# Shaping a minibinder against a SnoaL-like protein

The target was a SnoaL-like domain-containing protein from Actinomycetes, and the sequence used may represent a single domain of it.

Target sequence: MTKQQVISRPRGLINHRSTGSSPNSGAHRLYKRWITELWAGRRVAGELVAPDFVGHWPTRDVRGPDGLQAEVDRMHLALKELAFVLEVGPVVDGDMIAARWIATGAGEGGPVRYTGNDLLRVADGKIVEYWSGATRS

Starting minibinder, 76 residues long: MSIEELLEELKNNPDYRFLYDLYIEMKNSDEKLGFSDEDFKRFALAFQFGDEEEQNRILPEKVKRFIKKYLEKFPF

Structure prediction before any mutation:
Amino acid sequence: MTKQQVISRPRGLINHRSTGSSPNSGAHRLYKRWITELWAGRRVAGELVAPDFVGHWPTRDVRGPDGLQAEVDRMHLALKELAFVLEVGPVVDGDMIAARWIATGAGEGGPVRYTGNDLLRVADGKIVEYWSGATRS
Amino acid sequence: MSIEELLEELKNNPDYRFLYDLYIEMKNSDEKLGFSDEDFKRFALAFQFGDEEEQNRILPEKVKRFIKKYLEKFPF
Repeated sequence: MTKQQVISRPRGLINHRSTGSSPNSGAHRLYKRWITELWAGRRVAGELVAPDFVGHWPTRDVRGPDGLQAEVDRMHLALKELAFVLEVGPVVDGDMIAARWIATGAGEGGPVRYTGNDLLRVADGKIVEYWSGATRS
Repeated sequence: MSIEELLEELKNNPDYRFLYDLYIEMKNSDEKLGFSDEDFKRFALAFQFGDEEEQNRILPEKVKRFIKKYLEKFPF
């Protein structure tokens, strides 16, 4: 079954507002570009993340747009034709974005498959922090 | 800049440390890659500037396969 975006209304007193809270927020747009442009190989890190961006990878922190672009470029040295499918989300709550993806491609030793849980924090229309949860399966 | 000076810079820059590790792996490999220190310097510069076309021009197919095989072992 194709995974579809889950639309849920914020809890609380503002249930009637249609200011774009479901799939129309700036955070939703940033995450779409993160997945479909940045990690697809377009050089847009500086458009998406703040100058003081910090990304938490398992072995080190990645800092700033240049650091993020270098990390994406490193992945593309190995794996250019990854196909990403969102399994969960994106879910946006306040300044946080959460999503889960599956990526597949062709490695030199045969098929490769990765999964990831993305957490991102947004401020002033830019991604300011990211927690990497990717694993190879 | 000498290869030694480049390697020290790569080793100490978290964004590009993997290029230092790659160089060491290539030098220790049983495969005869034919990839000189000058070729590596050109590749490392092209990578740092995000010049994918130049990277592709510099890397022979055998070296591309080596790089992909090495890097895919490490989760991102």

The site on the target ran along a helix bearing Ala70, Asp73, Arg74, Leu77 and Ala78. Nearby strands supplied the aromatic side chains of Phe84, Trp101 and Tyr114, along with Arg60 and Arg136, while loops added the charges of Arg43, Lys80 and Glu108.

All structures and binding outcomes here were computed from models, and none was measured. Each round made one swap in the working design, meaning the best binder up to that point.

## Round 1: G50I

G50I was predicted to weaken binding greatly. Gly50, in a binder loop, had only grazed the target's Arg43 and Asp73. With isoleucine there, the binder could not be placed reliably, perhaps because the loop needed the backbone freedom of glycine. The starting design was retained.

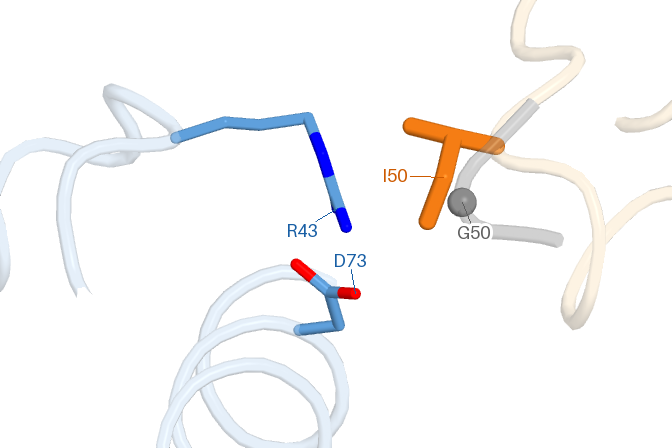
G50I beside target Arg43 and Asp73, with the old side chain in gray, the new one in orange and target residues in blue. Throughout, dashed lines are the polar contacts of just the one model drawn; the description keeps to bonds found in a majority of the models.

## Round 2: K68R

The K68R variant was predicted to gain a great deal of affinity. Lys68, in the binder's fifth helix, had rested against target Ala78 and Glu108. Arginine kept both contacts, formed a salt bridge with Glu108 and reached target Lys80 despite their like charges. Its broad guanidinium group pairs well with a carboxylate, which may explain the gain.

Elsewhere, binder Asp15 met target Gly67, binder Ile67 met target Leu77, and binder Phe74 made a backbone hydrogen bond to target Arg74. Binder Phe18 lost touch with Leu77, and binder Glu52 lost its salt bridge to Lys80. This variant became the working design.

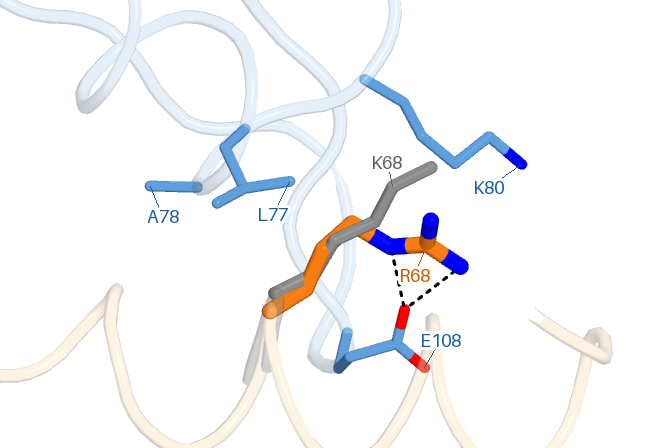
K68R with target Leu77, Ala78, Lys80 and Glu108.

## Round 3: R68V

Judged against the working design, R68V conferred diminished binding in the model. Valine touched target Lys80, Gly107 and Glu108, but gave up Ala78 and the salt bridge, a plausible source of the loss. Binder Arg65 also parted from Glu108. Arg68 stayed.

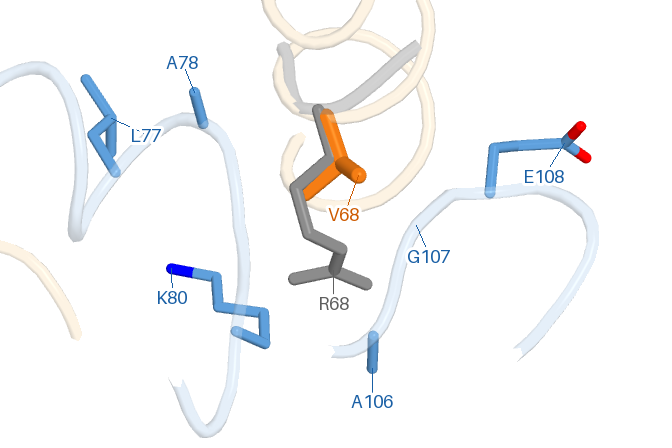
R68V with target Leu77, Ala78, Lys80, Gly107 and Glu108.

## Round 4: K69S

Per the model, K69S boosted affinity. Both lysine and serine at this fifth-helix position merely brushed target Glu108, so the contacts did not explain the improvement. The swap joined K68R in the working design.

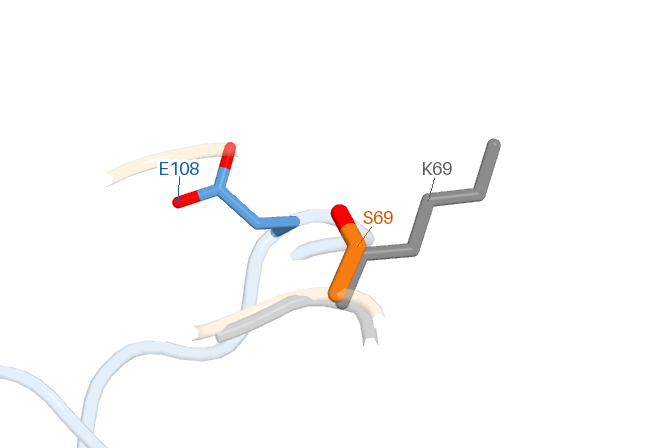
K69S beside target Glu108.

## Round 5: E72K

When introduced into this binder, E72K severely impaired predicted binding. Glu72, also in the fifth helix, had lain against target Gly107 and hydrogen-bonded to the backbone of Glu108. Lysine made no lasting contact, and the binder sat differently. A carboxylate can accept a hydrogen bond whereas charged lysine cannot, which may have mattered. Glu72 was kept.

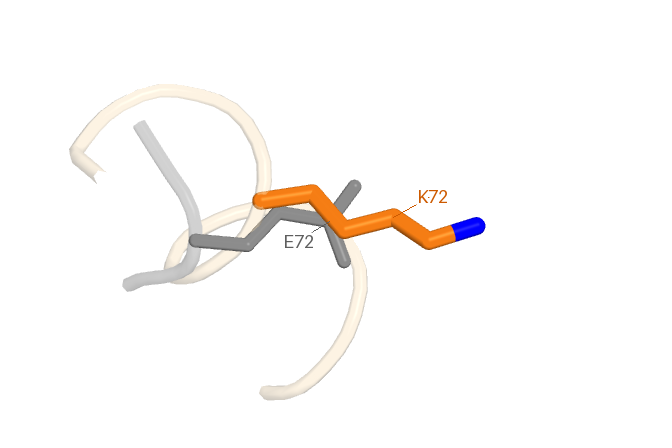
E72K, with the old binder laid onto the new pose and no target residue near enough to draw.

## Round 6: G50W

G50W sharply weakened computed binding and was dropped. The loop glycine had just skimmed target Arg43, and the bulky tryptophan variant yielded no trustworthy complex from which to read new contacts.

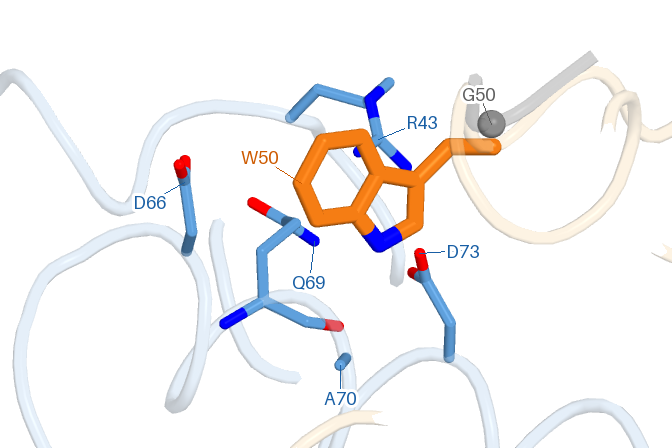
G50W laid onto the earlier design's pose, near target Arg43, Asp66, Gln69, Ala70 and Asp73.

## Round 7: F18Q

The F18Q variant was expected to lose much of its affinity. Phe18, in the binder's second helix, had leaned on target Arg74. With glutamine, the binder took another position, where the new residue only grazed target Ile14. A flat aromatic face probably suited the long arginine side chain better than a polar amide did. Phe18 remained.

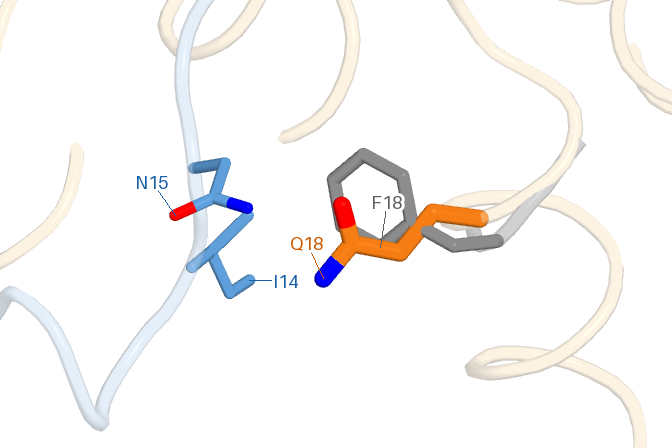
F18Q near target Ile14 and Asn15, with the old binder laid onto the new pose.

## Round 8: D15E

Compared with the working design, D15E gave much poorer predicted binding. Asp15, in a binder loop, had formed a salt bridge with target Arg60 and touched Gly67. Glutamate kept the Gly67 contact but traded the bridge for a hydrogen bond to the backbone of target Arg63. Since the charge was unchanged, side-chain length appeared to matter. Asp15 stayed.

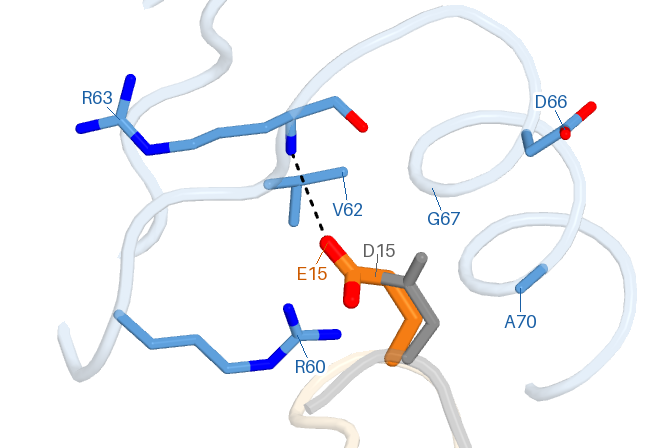
D15E with target Arg60, Arg63 and Gly67.

## Round 9: P75E

According to the model, P75E greatly lowered affinity. Pro75, in the binder's terminal loop, had made a backbone hydrogen bond to target Arg74 and rested on Tyr114. Glutamate found no stable partner, and the binder docked differently. A charge may have been unwelcome beside this largely nonpolar patch. The swap was discarded.

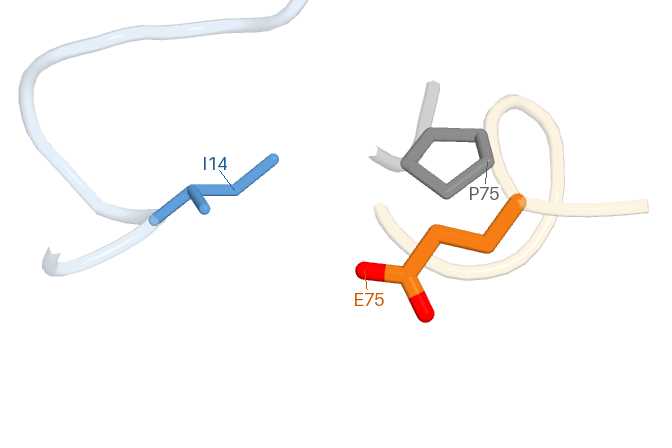
P75E near target Ile14, with the old binder laid onto the new pose.

## Round 10: R68I

Placed in this binder, R68I badly impaired modelled binding. Arginine had contacted target Ala78, Lys80 and Glu108, whereas the isoleucine variant had no dependable placement. Isoleucine cannot form the salt bridge, although that alone did not explain why it fared worse than valine. Arg68 was retained.

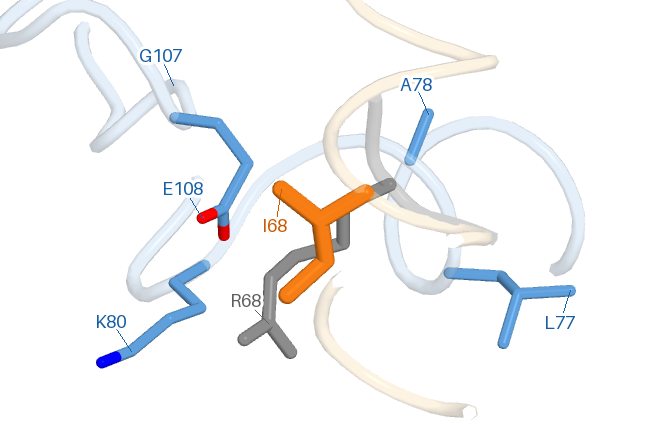
R68I laid onto the earlier design's pose, near target Leu77, Ala78, Lys80 and Glu108.

## Round 11: G50E

G50E was predicted to weaken binding severely. Where glycine had hardly reached target Arg43, glutamate packed against it and added a salt bridge and a backbone hydrogen bond. It also brought negative charge close to target Asp73. That repulsion, or the loss of glycine's flexibility, may have outweighed the new contacts. Gly50 stayed.

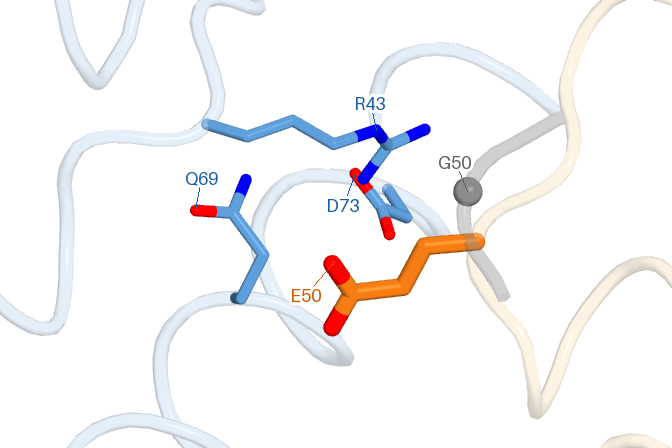
G50E with target Arg43, Gln69 and Asp73.

## Round 12: R65Y

The R65Y variant was expected to suffer a large loss of affinity. Both residues at this fifth-helix position lay against target Glu108, but with tyrosine the binder shifted and its Pro75 lost the backbone hydrogen bond to target Arg74. Positive charge near Glu108 may have helped even without a salt bridge. Arg65 was kept.

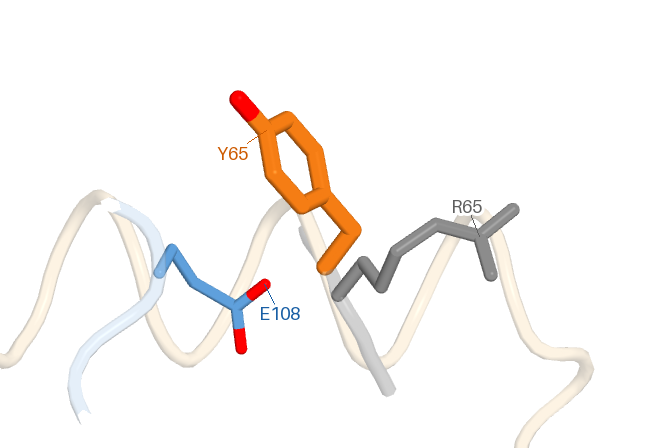
R65Y beside target Glu108.

## Round 13: Y16R

Against the working design, Y16R conferred weaker predicted binding. Tyr16, in a binder loop, had covered target Ala70, while arginine only brushed Ala70 and Asp66. The ring was probably the better partner for alanine's methyl group, and Tyr16 remained.

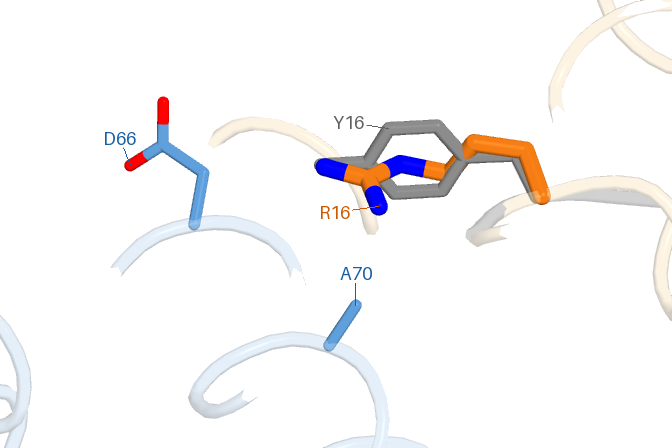
Y16R with target Asp66 and Ala70.

## Round 14: F76T

Per the model, F76T lowered affinity by a wide margin. Phe76, the binder's last residue, had nestled among target Met75, Phe84, Trp101, Tyr114 and Ala134. Threonine held no consistent contact, and the binder moved to a different position. It was likely too small and polar for this hydrophobic pocket, and the swap was dropped.

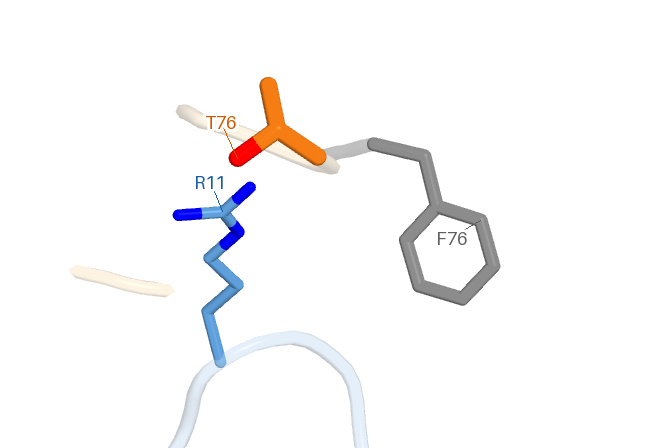
F76T near target Arg11, with the old binder laid onto the new pose.

## Round 15: F47K

Introducing F47K greatly impaired computed binding. Phe47, in the binder's third helix, had spanned target Asp73, Arg74 and Leu77, and no reliable arrangement emerged with lysine. Replacing a broad nonpolar face with a positive charge near Arg74 and Leu77 was the likely problem. Phe47 stayed.

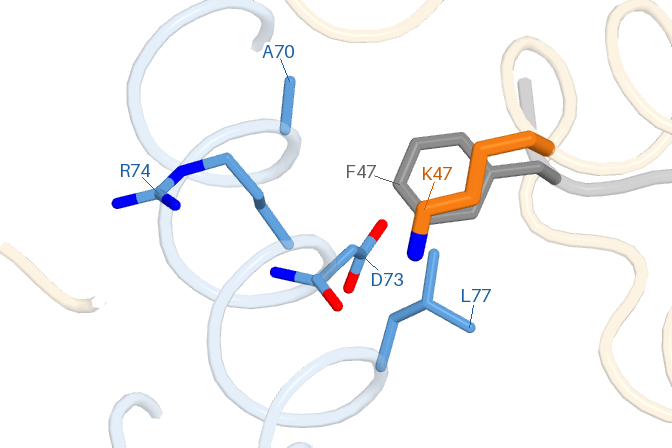
F47K with target Ala70, Asp73, Arg74 and Leu77.

## Round 16: F76W

F76W strongly weakened predicted binding. Phenylalanine had occupied the pocket around target Trp101 and Tyr114, but the tryptophan variant could not be positioned with confidence. Together with the threonine result, this suggested that the pocket selected for size and shape as well as hydrophobicity. Phe76 was retained.

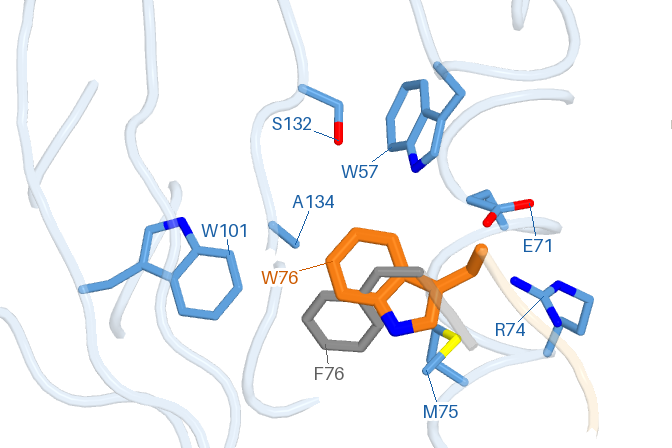
F76W laid onto the earlier design's pose, near target Trp57, Arg74, Met75, Trp101 and Ala134.

## Round 17: G50Y

The G50Y variant was predicted to lose affinity. In place of glycine's faint contact with target Arg43, tyrosine lay against Arg43 and Gln69 and hydrogen-bonded to Asp66. These contacts may have softened the loss relative to the other swaps here, yet each had trailed glycine, consistent with a backbone preference. Gly50 remained.

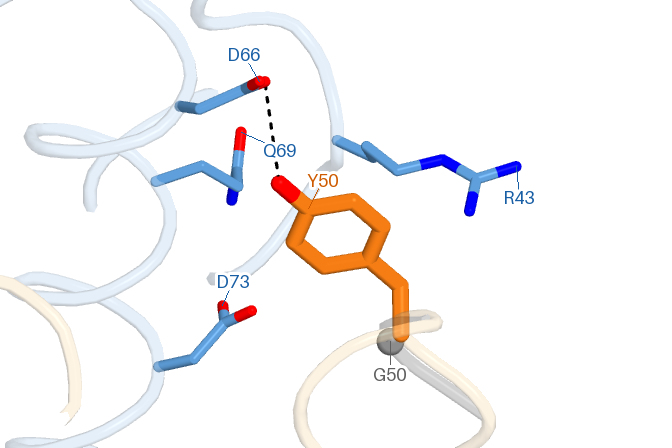
G50Y with target Arg43, Asp66, Gln69 and Asp73.

## Round 18: P75A

Judged against the working design, P75A conferred improved binding in the model. Alanine gave up proline's backbone hydrogen bond to target Arg74 and its contact with Tyr114, settling against Leu79 instead. Binder Glu72 and Phe76 also reached Leu79, and Glu72 exchanged its contact with target Gly107 for a salt bridge to Arg136. A small, uncharged residue without proline's rigid ring may have let the tail seat better. The swap was carried forward.

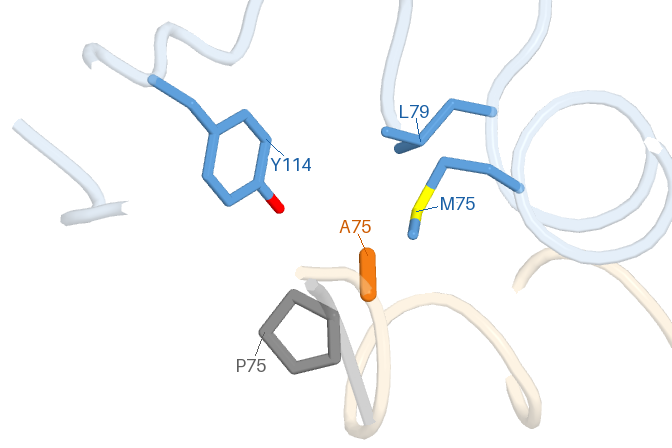
P75A with target Met75, Leu79 and Tyr114.

## Round 19: R68N

The model indicated that R68N lowered affinity. Of arginine's target partners, asparagine kept only Lys80, losing Ala78 and Glu108, and binder Arg65 also lost Glu108. The short, neutral side chain apparently lacked the reach and charge for this position. Arg68 stayed.

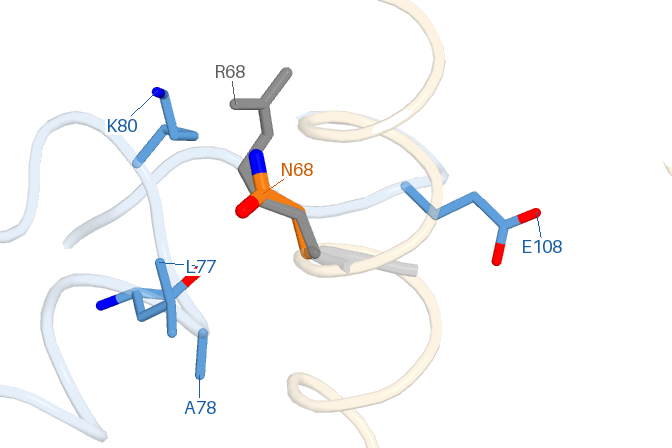
R68N with target Leu77, Ala78, Lys80 and Glu108.

## The final design

The best design carried K68R, K69S and P75A. It was predicted to bind far better than the start, and its interface was modelled with confidence.

Final sequence: MSIEELLEELKNNPDYRFLYDLYIEMKNSDEKLGFSDEDFKRFALAFQFGDEEEQNRILPEKVKRFIRSYLEKFAF

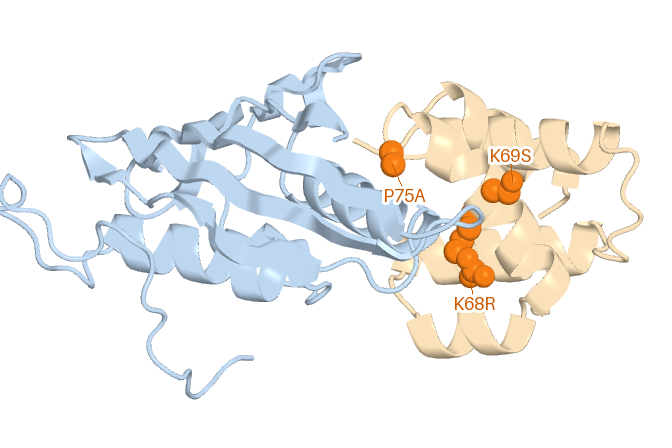
The whole final complex, with the target in pale blue, the binder in pale orange and the side chains changed by K68R, K69S and P75A as orange spheres.

## What this target wants from a binder

The predictions favored aromatic binder residues along the target helix: Tyr16 on Ala70, Phe18 on Arg74, and Phe47 across Asp73, Arg74 and Leu77. Binder Phe43, Ile67 and Leu71 also surrounded Leu77, though they were never varied. At the binder's tail, the preferred pair was phenylalanine at 76 for the hydrophobic pocket and alanine at 75 against target Leu79.

Among the binder's polar positions, the models favored Asp15 for target Arg60, Arg65 and Arg68 for target Glu108, and Glu72 for the target's Glu108 backbone and Arg136. Serine outranked lysine at 69 for no evident structural reason.

The changes to avoid, on these predictions, were replacing Gly50, making the aromatic contacts polar, enlarging Phe76, lengthening Asp15, placing an acid at 75, and removing or reversing the charges at 65, 68 and 72. Extra contacts alone did not ensure better predicted binding.